Researcher: The target is a VOC domain-containing protein from Acidithiobacillus thiooxidans, and the binder is a nanobody.

Target sequence: MAGNEVLGLSFASLEVRDLEKSKTFFENILGFQVAPIARPNAVVMQTEENLGAFALRWMPDLATSASIKNCGIAIWFRCKDVDALEHSVREAGAIVVSPAQDGPFGRMVVIREPDGRNITFHSA

Starting nanobody: QVQLQESGGGTVQPGGSLKLSCSAAPEYTSKILQMGWFRQAPGQEREFVAGIFLDSGVTYYADSVKGRFTISRDNAMNAVYLQMNSVKAEDTAVYYCAAREKSKKRTLAGKYKYWGQGTQVTVSS

Here is the predicted structure of the unmutated complex.
Amino acid sequence: MAGNEVLGLSFASLEVRDLEKSKTFFENILGFQVAPIARPNAVVMQTEENLGAFALRWMPDLATSASIKNCGIAIWFRCKDVDALEHSVREAGAIVVSPAQDGPFGRMVVIREPDGRNITFHSA
Amino acid sequence: QVQLQESGGGTVQPGGSLKLSCSAAPEYTSKILQMGWFRQAPGQEREFVAGIFLDSGVTYYADSVKGRFTISRDNAMNAVYLQMNSVKAEDTAVYYCAAREKSKKRTLAGKYKYWGQGTQVTVSS
């Protein structure tokens, strides 16, 4: 491997206004796990398959949800059962932006996370 | 089996306030992930109103009640409350308390498995 090649996306952080609210959402509604990594002002989220790890990083100075909504980055996660995830989101009282439906990348659902971003889960 | 006991329903004028209560037996509180309120008007499907995660205290509200209703908990009394302020005619419904258990699988939360009998709220002039 040449020493100057980009190898891929390594890690992402999601800046959040309320760390406990976001942790509850991803852990208890969406089924992510909290990784056993102690970090100040952050929680690392992972799956049982250890795929798609990312961090929730506390940023209390975020003034408006509208600015976060328009951050220009769209996040897509793979999901074994999109319909079950939609049901969990609705049962918890969280927002389903676009109901589960078939698309070119498998079955897809769009949900709203606590800071106002839309996240897509898909089966492909 | 979790037993849920509701109280506080009744008649209230538009713009008024009402407080609903729901309690669970103490031996089941450690198994409950989320408690919530649903409502059903005649001829309508049952709809989510508000919910609270018991361990974290995190709350969720339907858009139609945000800013008017507040859900809260009293862990010492094993109870949750729904404070209904600025009520409207469209809030008329039977209100049901419900609870979801913690999932053993850790992938997705369980269904709302336990339900109260319902308490009528009527908003009328």

Where is the site?

Modeller: It spans the target's helical stretches around E20–L30 and A84–A92, plus nearby loops. Numbering is sequential along each chain, without an antibody scheme. All structures and binding outcomes here are computed rather than measured.

Researcher: Binder S56 in CDR2 touches target E20 and hydrogen-bonds to T24, while CDR3's R100 and Y112 lie against target E91. Is S56G+R100N+Y112A predicted to be deleterious?

Modeller: Yes, severely, and no reliable pose emerges. Removing a hydroxyl, a positive charge and a ring together probably strips away too much support.

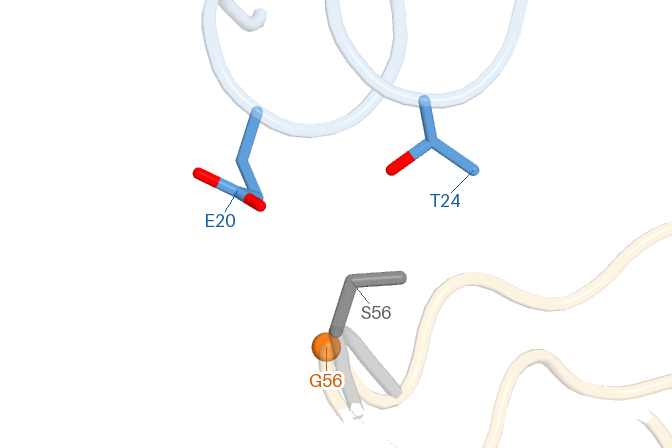
S56G overlaid on the earlier pose near target E20 and T24, with the old side chain gray, the new residue orange and target residues blue. Dashes in these pictures mark polar contacts in a single prediction; the discussion ignores those that don't recur across predictions.

Researcher: In CDR3, T107 makes a backbone hydrogen bond with target G31, and L108 rests on target L30 and A84. What is the expected effect of T107S+L108S?

Modeller: Essentially none, so the starting design stays. S108 only grazes the target, but S107's backbone bonds to target N28 and binder R100 to target S88, perhaps offsetting the lost packing.

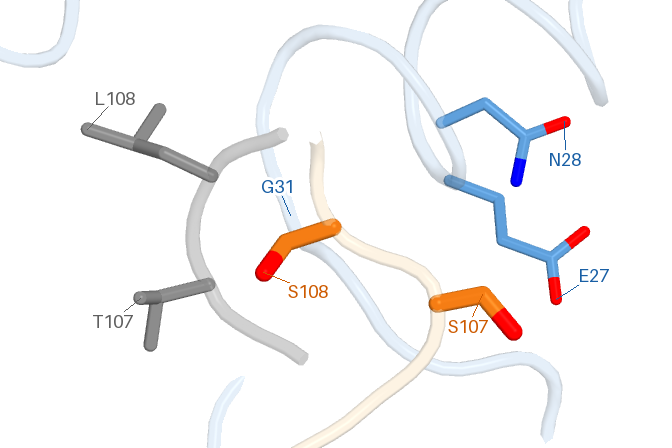
T107S+L108S near target E27, N28 and G31, with the old binder overlaid on the new pose.

Researcher: L33 in CDR1 contacts target N28, and S56 still meets target E20 and T24. Does L33I+S56W leave affinity intact?

Modeller: No, predicted affinity drops sharply, with no dependable placement. Tryptophan may crowd the helix where serine fits, though isoleucine's branching could also matter.

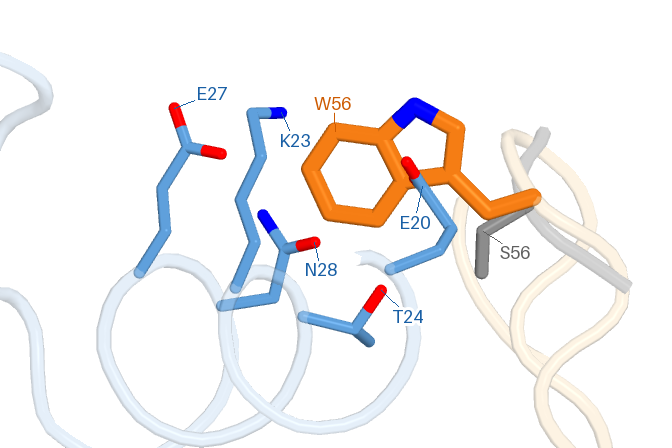
S56W overlaid on the earlier pose near target E20, T24 and N28.

Researcher: In CDR3, R106 has no steady contact, K111 brushes target H87, and Y112 lies against target E91. Does R106Y+K111S+Y112E enhance affinity?

Modeller: Yes, in the prediction, and it becomes the best design so far. The backbones of binder Y106 and L108, along with T107, hydrogen-bond to target N28, and L108 meets target A92. S111 and E112 make no steady contact, and binder Q34 loses its bond to target A92. The loop may be better seated, but no single substitution can take credit.

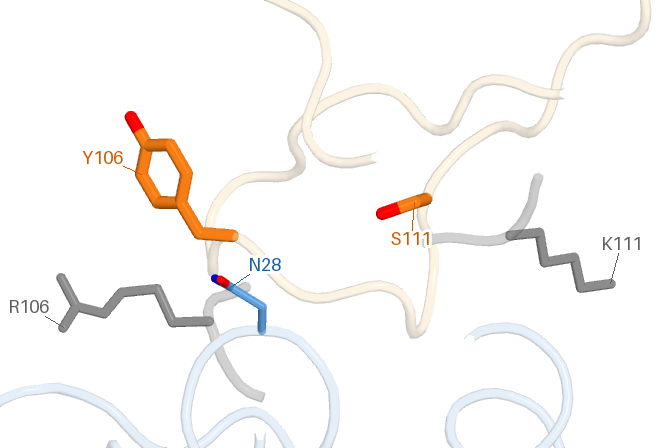
R106Y and K111S with target N28, the old binder overlaid on the new pose.

Researcher: In CDR2, F53 covers target T24, N28 and I29, and V58 covers target E20, K21 and T24. L108 contacts target N28 and A92. Is F53Y+V58Y+L108Y deleterious?

Modeller: Yes, the predicted loss is large, and the pose becomes uncertain. These close contacts may lack room for added bulk and hydroxyls.

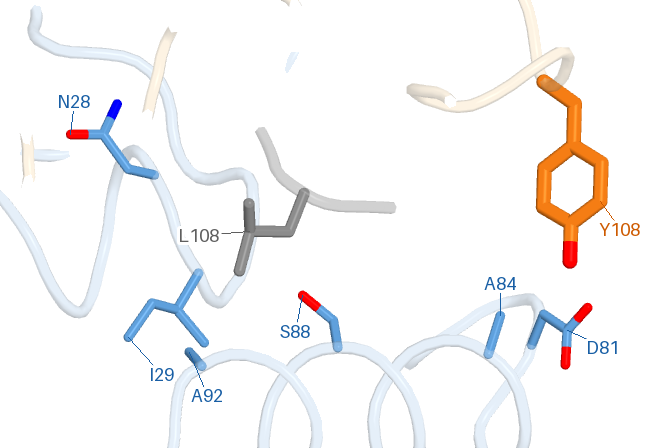
L108Y overlaid on the earlier pose near target N28, A84, S88 and A92.

Researcher: With F53 and L108 as before, and CDR2's Y60 against target I29 and A94, what should we expect from F53N+Y60F+L108F?

Modeller: Much weaker predicted binding, without a trustworthy pose. Asparagine cannot replace F53's broad nonpolar face, a plausible cause, although both other substitutions might contribute.

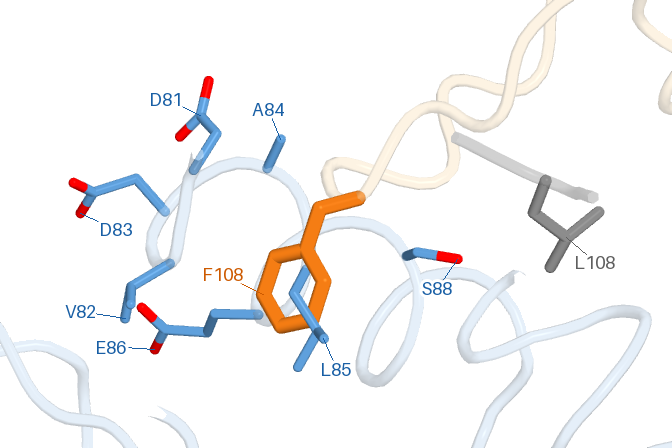
L108F overlaid on the earlier pose near target A84, L85 and S88.

Researcher: Q34 in CDR1 skims target E91 and A92, and Y60 still rests on target I29 and A94. Does affinity survive Q34K+Y60R?

Modeller: No, it is predicted to fall steeply, and no convincing complex forms. Placing positive charges beside a largely nonpolar patch is probably costly.

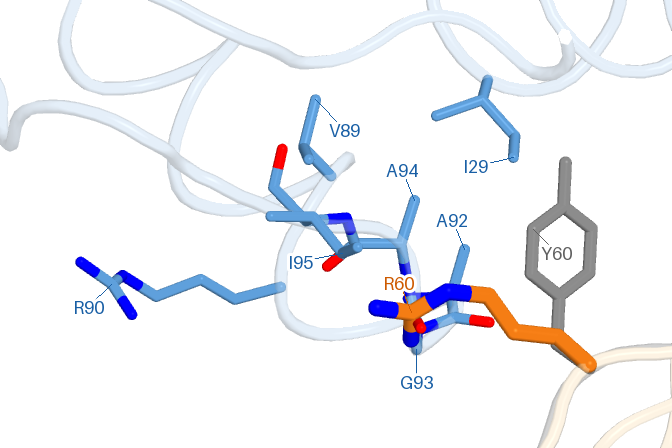
Y60R overlaid on the earlier pose near target I29, G93 and A94.

Researcher: In CDR3, R100 forms a salt bridge with target E91, and A109 grazes target S88. Does R100K+A109F improve on the best design so far?

Modeller: Yes, modelled affinity rises, and both substitutions carry forward. F109 lies against target A84, and binder Q34 regains its bond to target A92's backbone. K100 merely brushes target S88, losing the salt bridge, and the bonds from binder 106–108 to target N28 disappear. New nonpolar contact may help outweigh those losses.

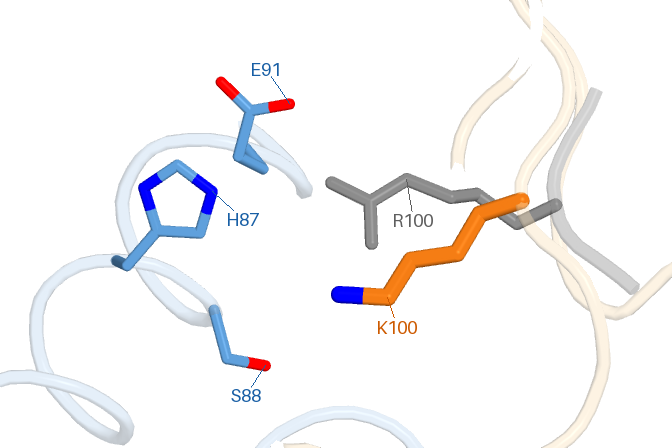
R100K beside target H87, S88 and E91.

Researcher: Y60 now covers target I29, G93 and A94, while L108 lightly touches target I29–G31 and S88. Is Y60D+L108S harmful?

Modeller: Yes, strongly so in the prediction, with no credible pose. L108S was tolerated in another background, so suspicion falls on swapping Y60's ring for a short, charged side chain.

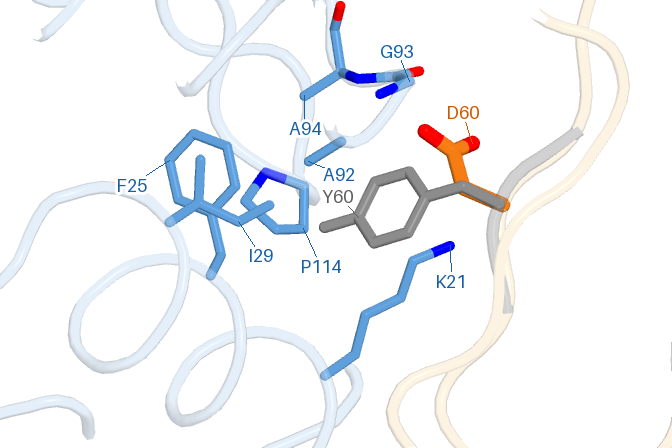
Y60D overlaid on the earlier pose near target I29, G93 and A94.

Researcher: Y106 now contacts target F32, Q33, T47 and E48, hydrogen-bonding to all but F32. L108 still touches only lightly. What is expected of Y106H+L108H?

Modeller: Enhanced predicted binding, making this the best design so far. H106 keeps only target Q33, and H108 skims target N28, but binder F109 now nestles against target L30, L85 and S88. The benefit may be indirect, through better seating of that ring.

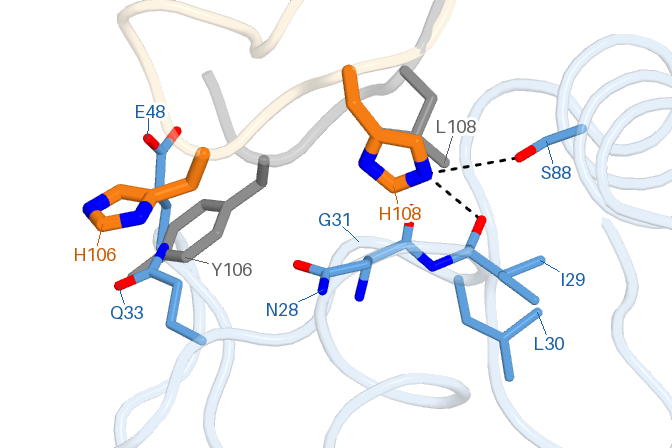
Y106H+L108H near target N28, Q33 and E48.

Researcher: Q34 bonds to target A92's backbone, H106 touches target Q33, and CDR3's K113 forms a salt bridge with target E91. Does Q34R+H106R+K113R preserve affinity?

Modeller: No, computed affinity drops greatly. R113 keeps the bridge and R106 adds contact with target E48, but R34 loses the hydrogen bond and binder F109 leaves target L30. Those losses may outweigh the added contact.

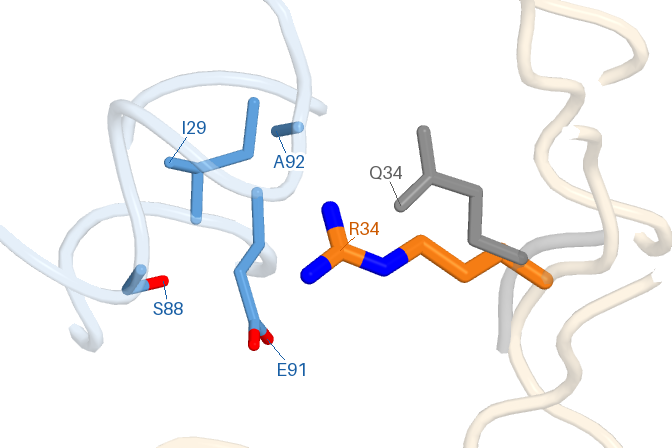
Q34R near target E91 and A92.

Researcher: CDR3's K105, G110 and E112 have no steady target contacts. Does K105R+G110D+E112Y enhance affinity?

Modeller: No, it is predicted to be greatly diminished. R105 stays unengaged, Y112 contacts and bonds to target E91, and binder S111 bonds to target H87. However, K113's salt bridge and Q34's packing on target A92 vanish. D110 grazes target E91, so like charges may repel.

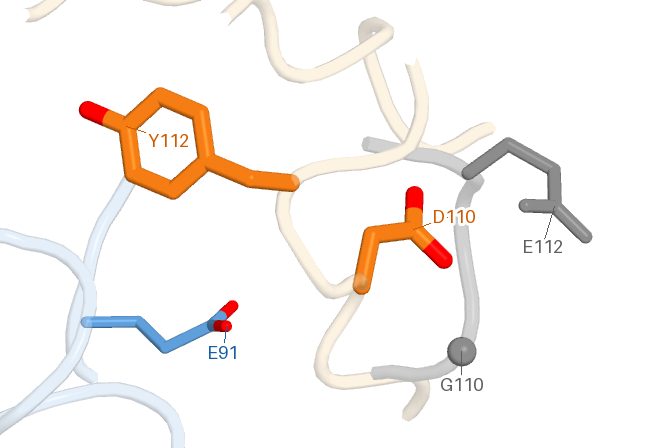
E112Y and G110D near target E91, with the old binder overlaid on the new pose.

Researcher: L33 meets target N28, and F53 covers target T24, N28 and I29. Is L33F+F53L deleterious?

Modeller: Yes, the predicted penalty is large, leaving no reliable pose. Both positions stay hydrophobic, which suggests that shape matters too.

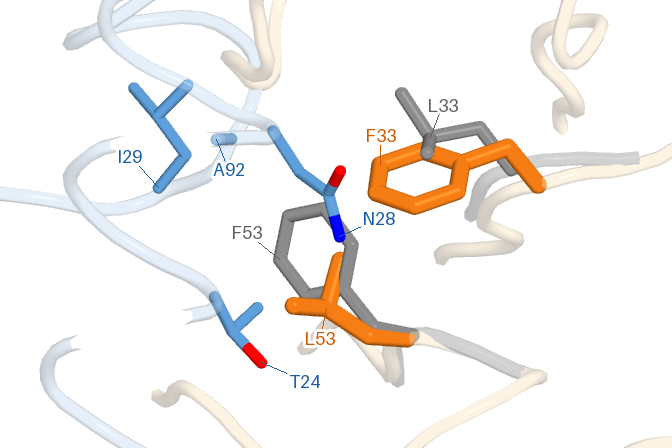
L33F+F53L overlaid on the earlier pose near target T24, N28 and I29.

Researcher: H108 skims target N28, and E112 has no steady contact. What is the expected effect of H108L+E112Y?

Modeller: Greatly diminished binding, with an uncertain placement. Both substitutions restore starting residues, and the contacts don't explain the loss.

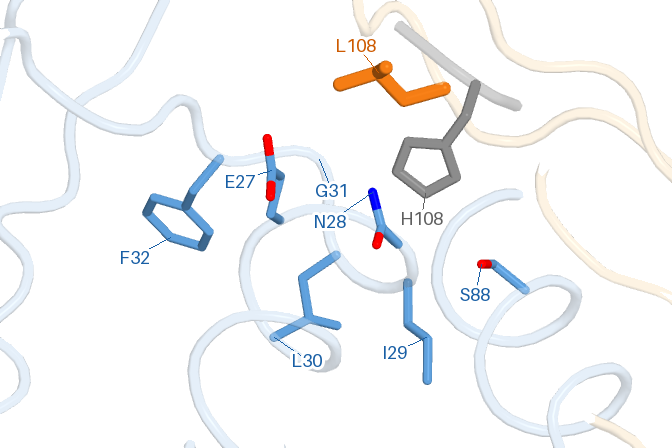
H108L near target N28, L30 and G31.

Researcher: Q34 bonds to target A92, Y60 covers target I29, G93 and A94, and H106 touches target Q33. Does Q34Y+Y60F+H106N leave affinity intact?

Modeller: No, predicted affinity drops sharply. Y34 bonds to target E91's backbone instead, F60 adds target K21 and F25, and N106 disengages. Binder K105 gains a salt bridge with target E48, and CDR3's backbone bonds to target N28. Yet F109 leaves target L30 and L85, which may matter more.

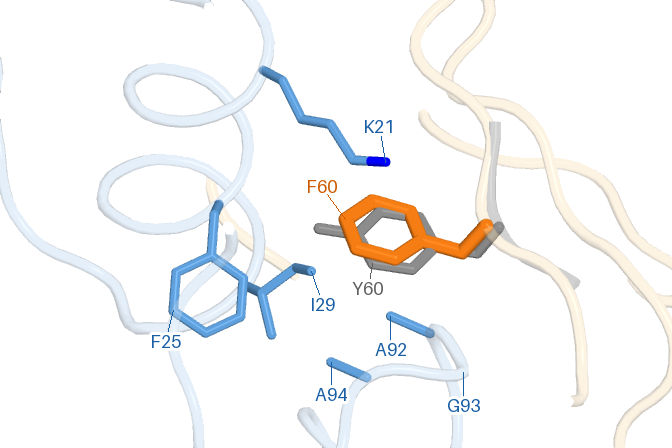
Y60F near target K21, F25, I29 and A94.

Researcher: Which design is best overall?

Modeller: The one carrying R100K+R106H+L108H+A109F+K111S+Y112E. It is predicted to bind far better than the start, with moderate confidence in its interface.

Final sequence: QVQLQESGGGTVQPGGSLKLSCSAAPEYTSKILQMGWFRQAPGQEREFVAGIFLDSGVTYYADSVKGRFTISRDNAMNAVYLQMNSVKAEDTAVYYCAAKEKSKKHTHFGSEKYWGQGTQVTVSS

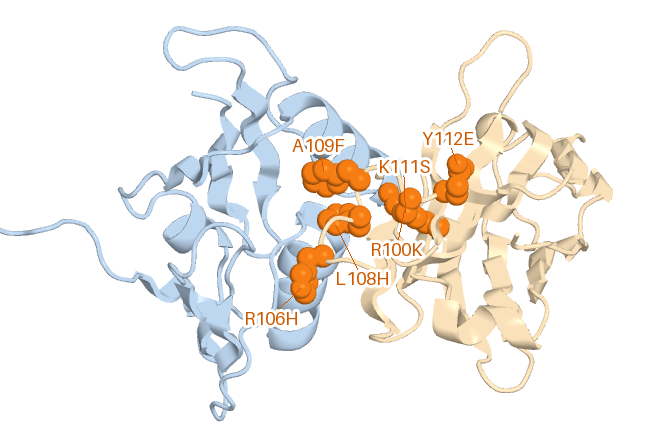
The final complex, with the target pale blue, the binder pale orange and side chains differing from the start as orange spheres.

Researcher: What does this target want from a binder?

Modeller: The predictions favor aromatic rings at binder F53, over target T24, N28 and I29; at Y60, over target I29, G93 and A94; and at F109, against target L30, L85 and S88. Around them, they favor leucine at 33, a small hydrogen-bonding serine at 56, a compact valine at 58, Q34 bonded to target A92's backbone, and a positive K113 beside target E91. Framework F38 and F48 add contact along target E91–G93.

They disfavor combinations that add bulk at binder 56 or 58, put charge at 34 or 60, remove the ring at 53, or pull F109 off its hydrophobic patch, even when new polar contacts appear. Because substitutions always come in groups, each single-position preference remains an inference.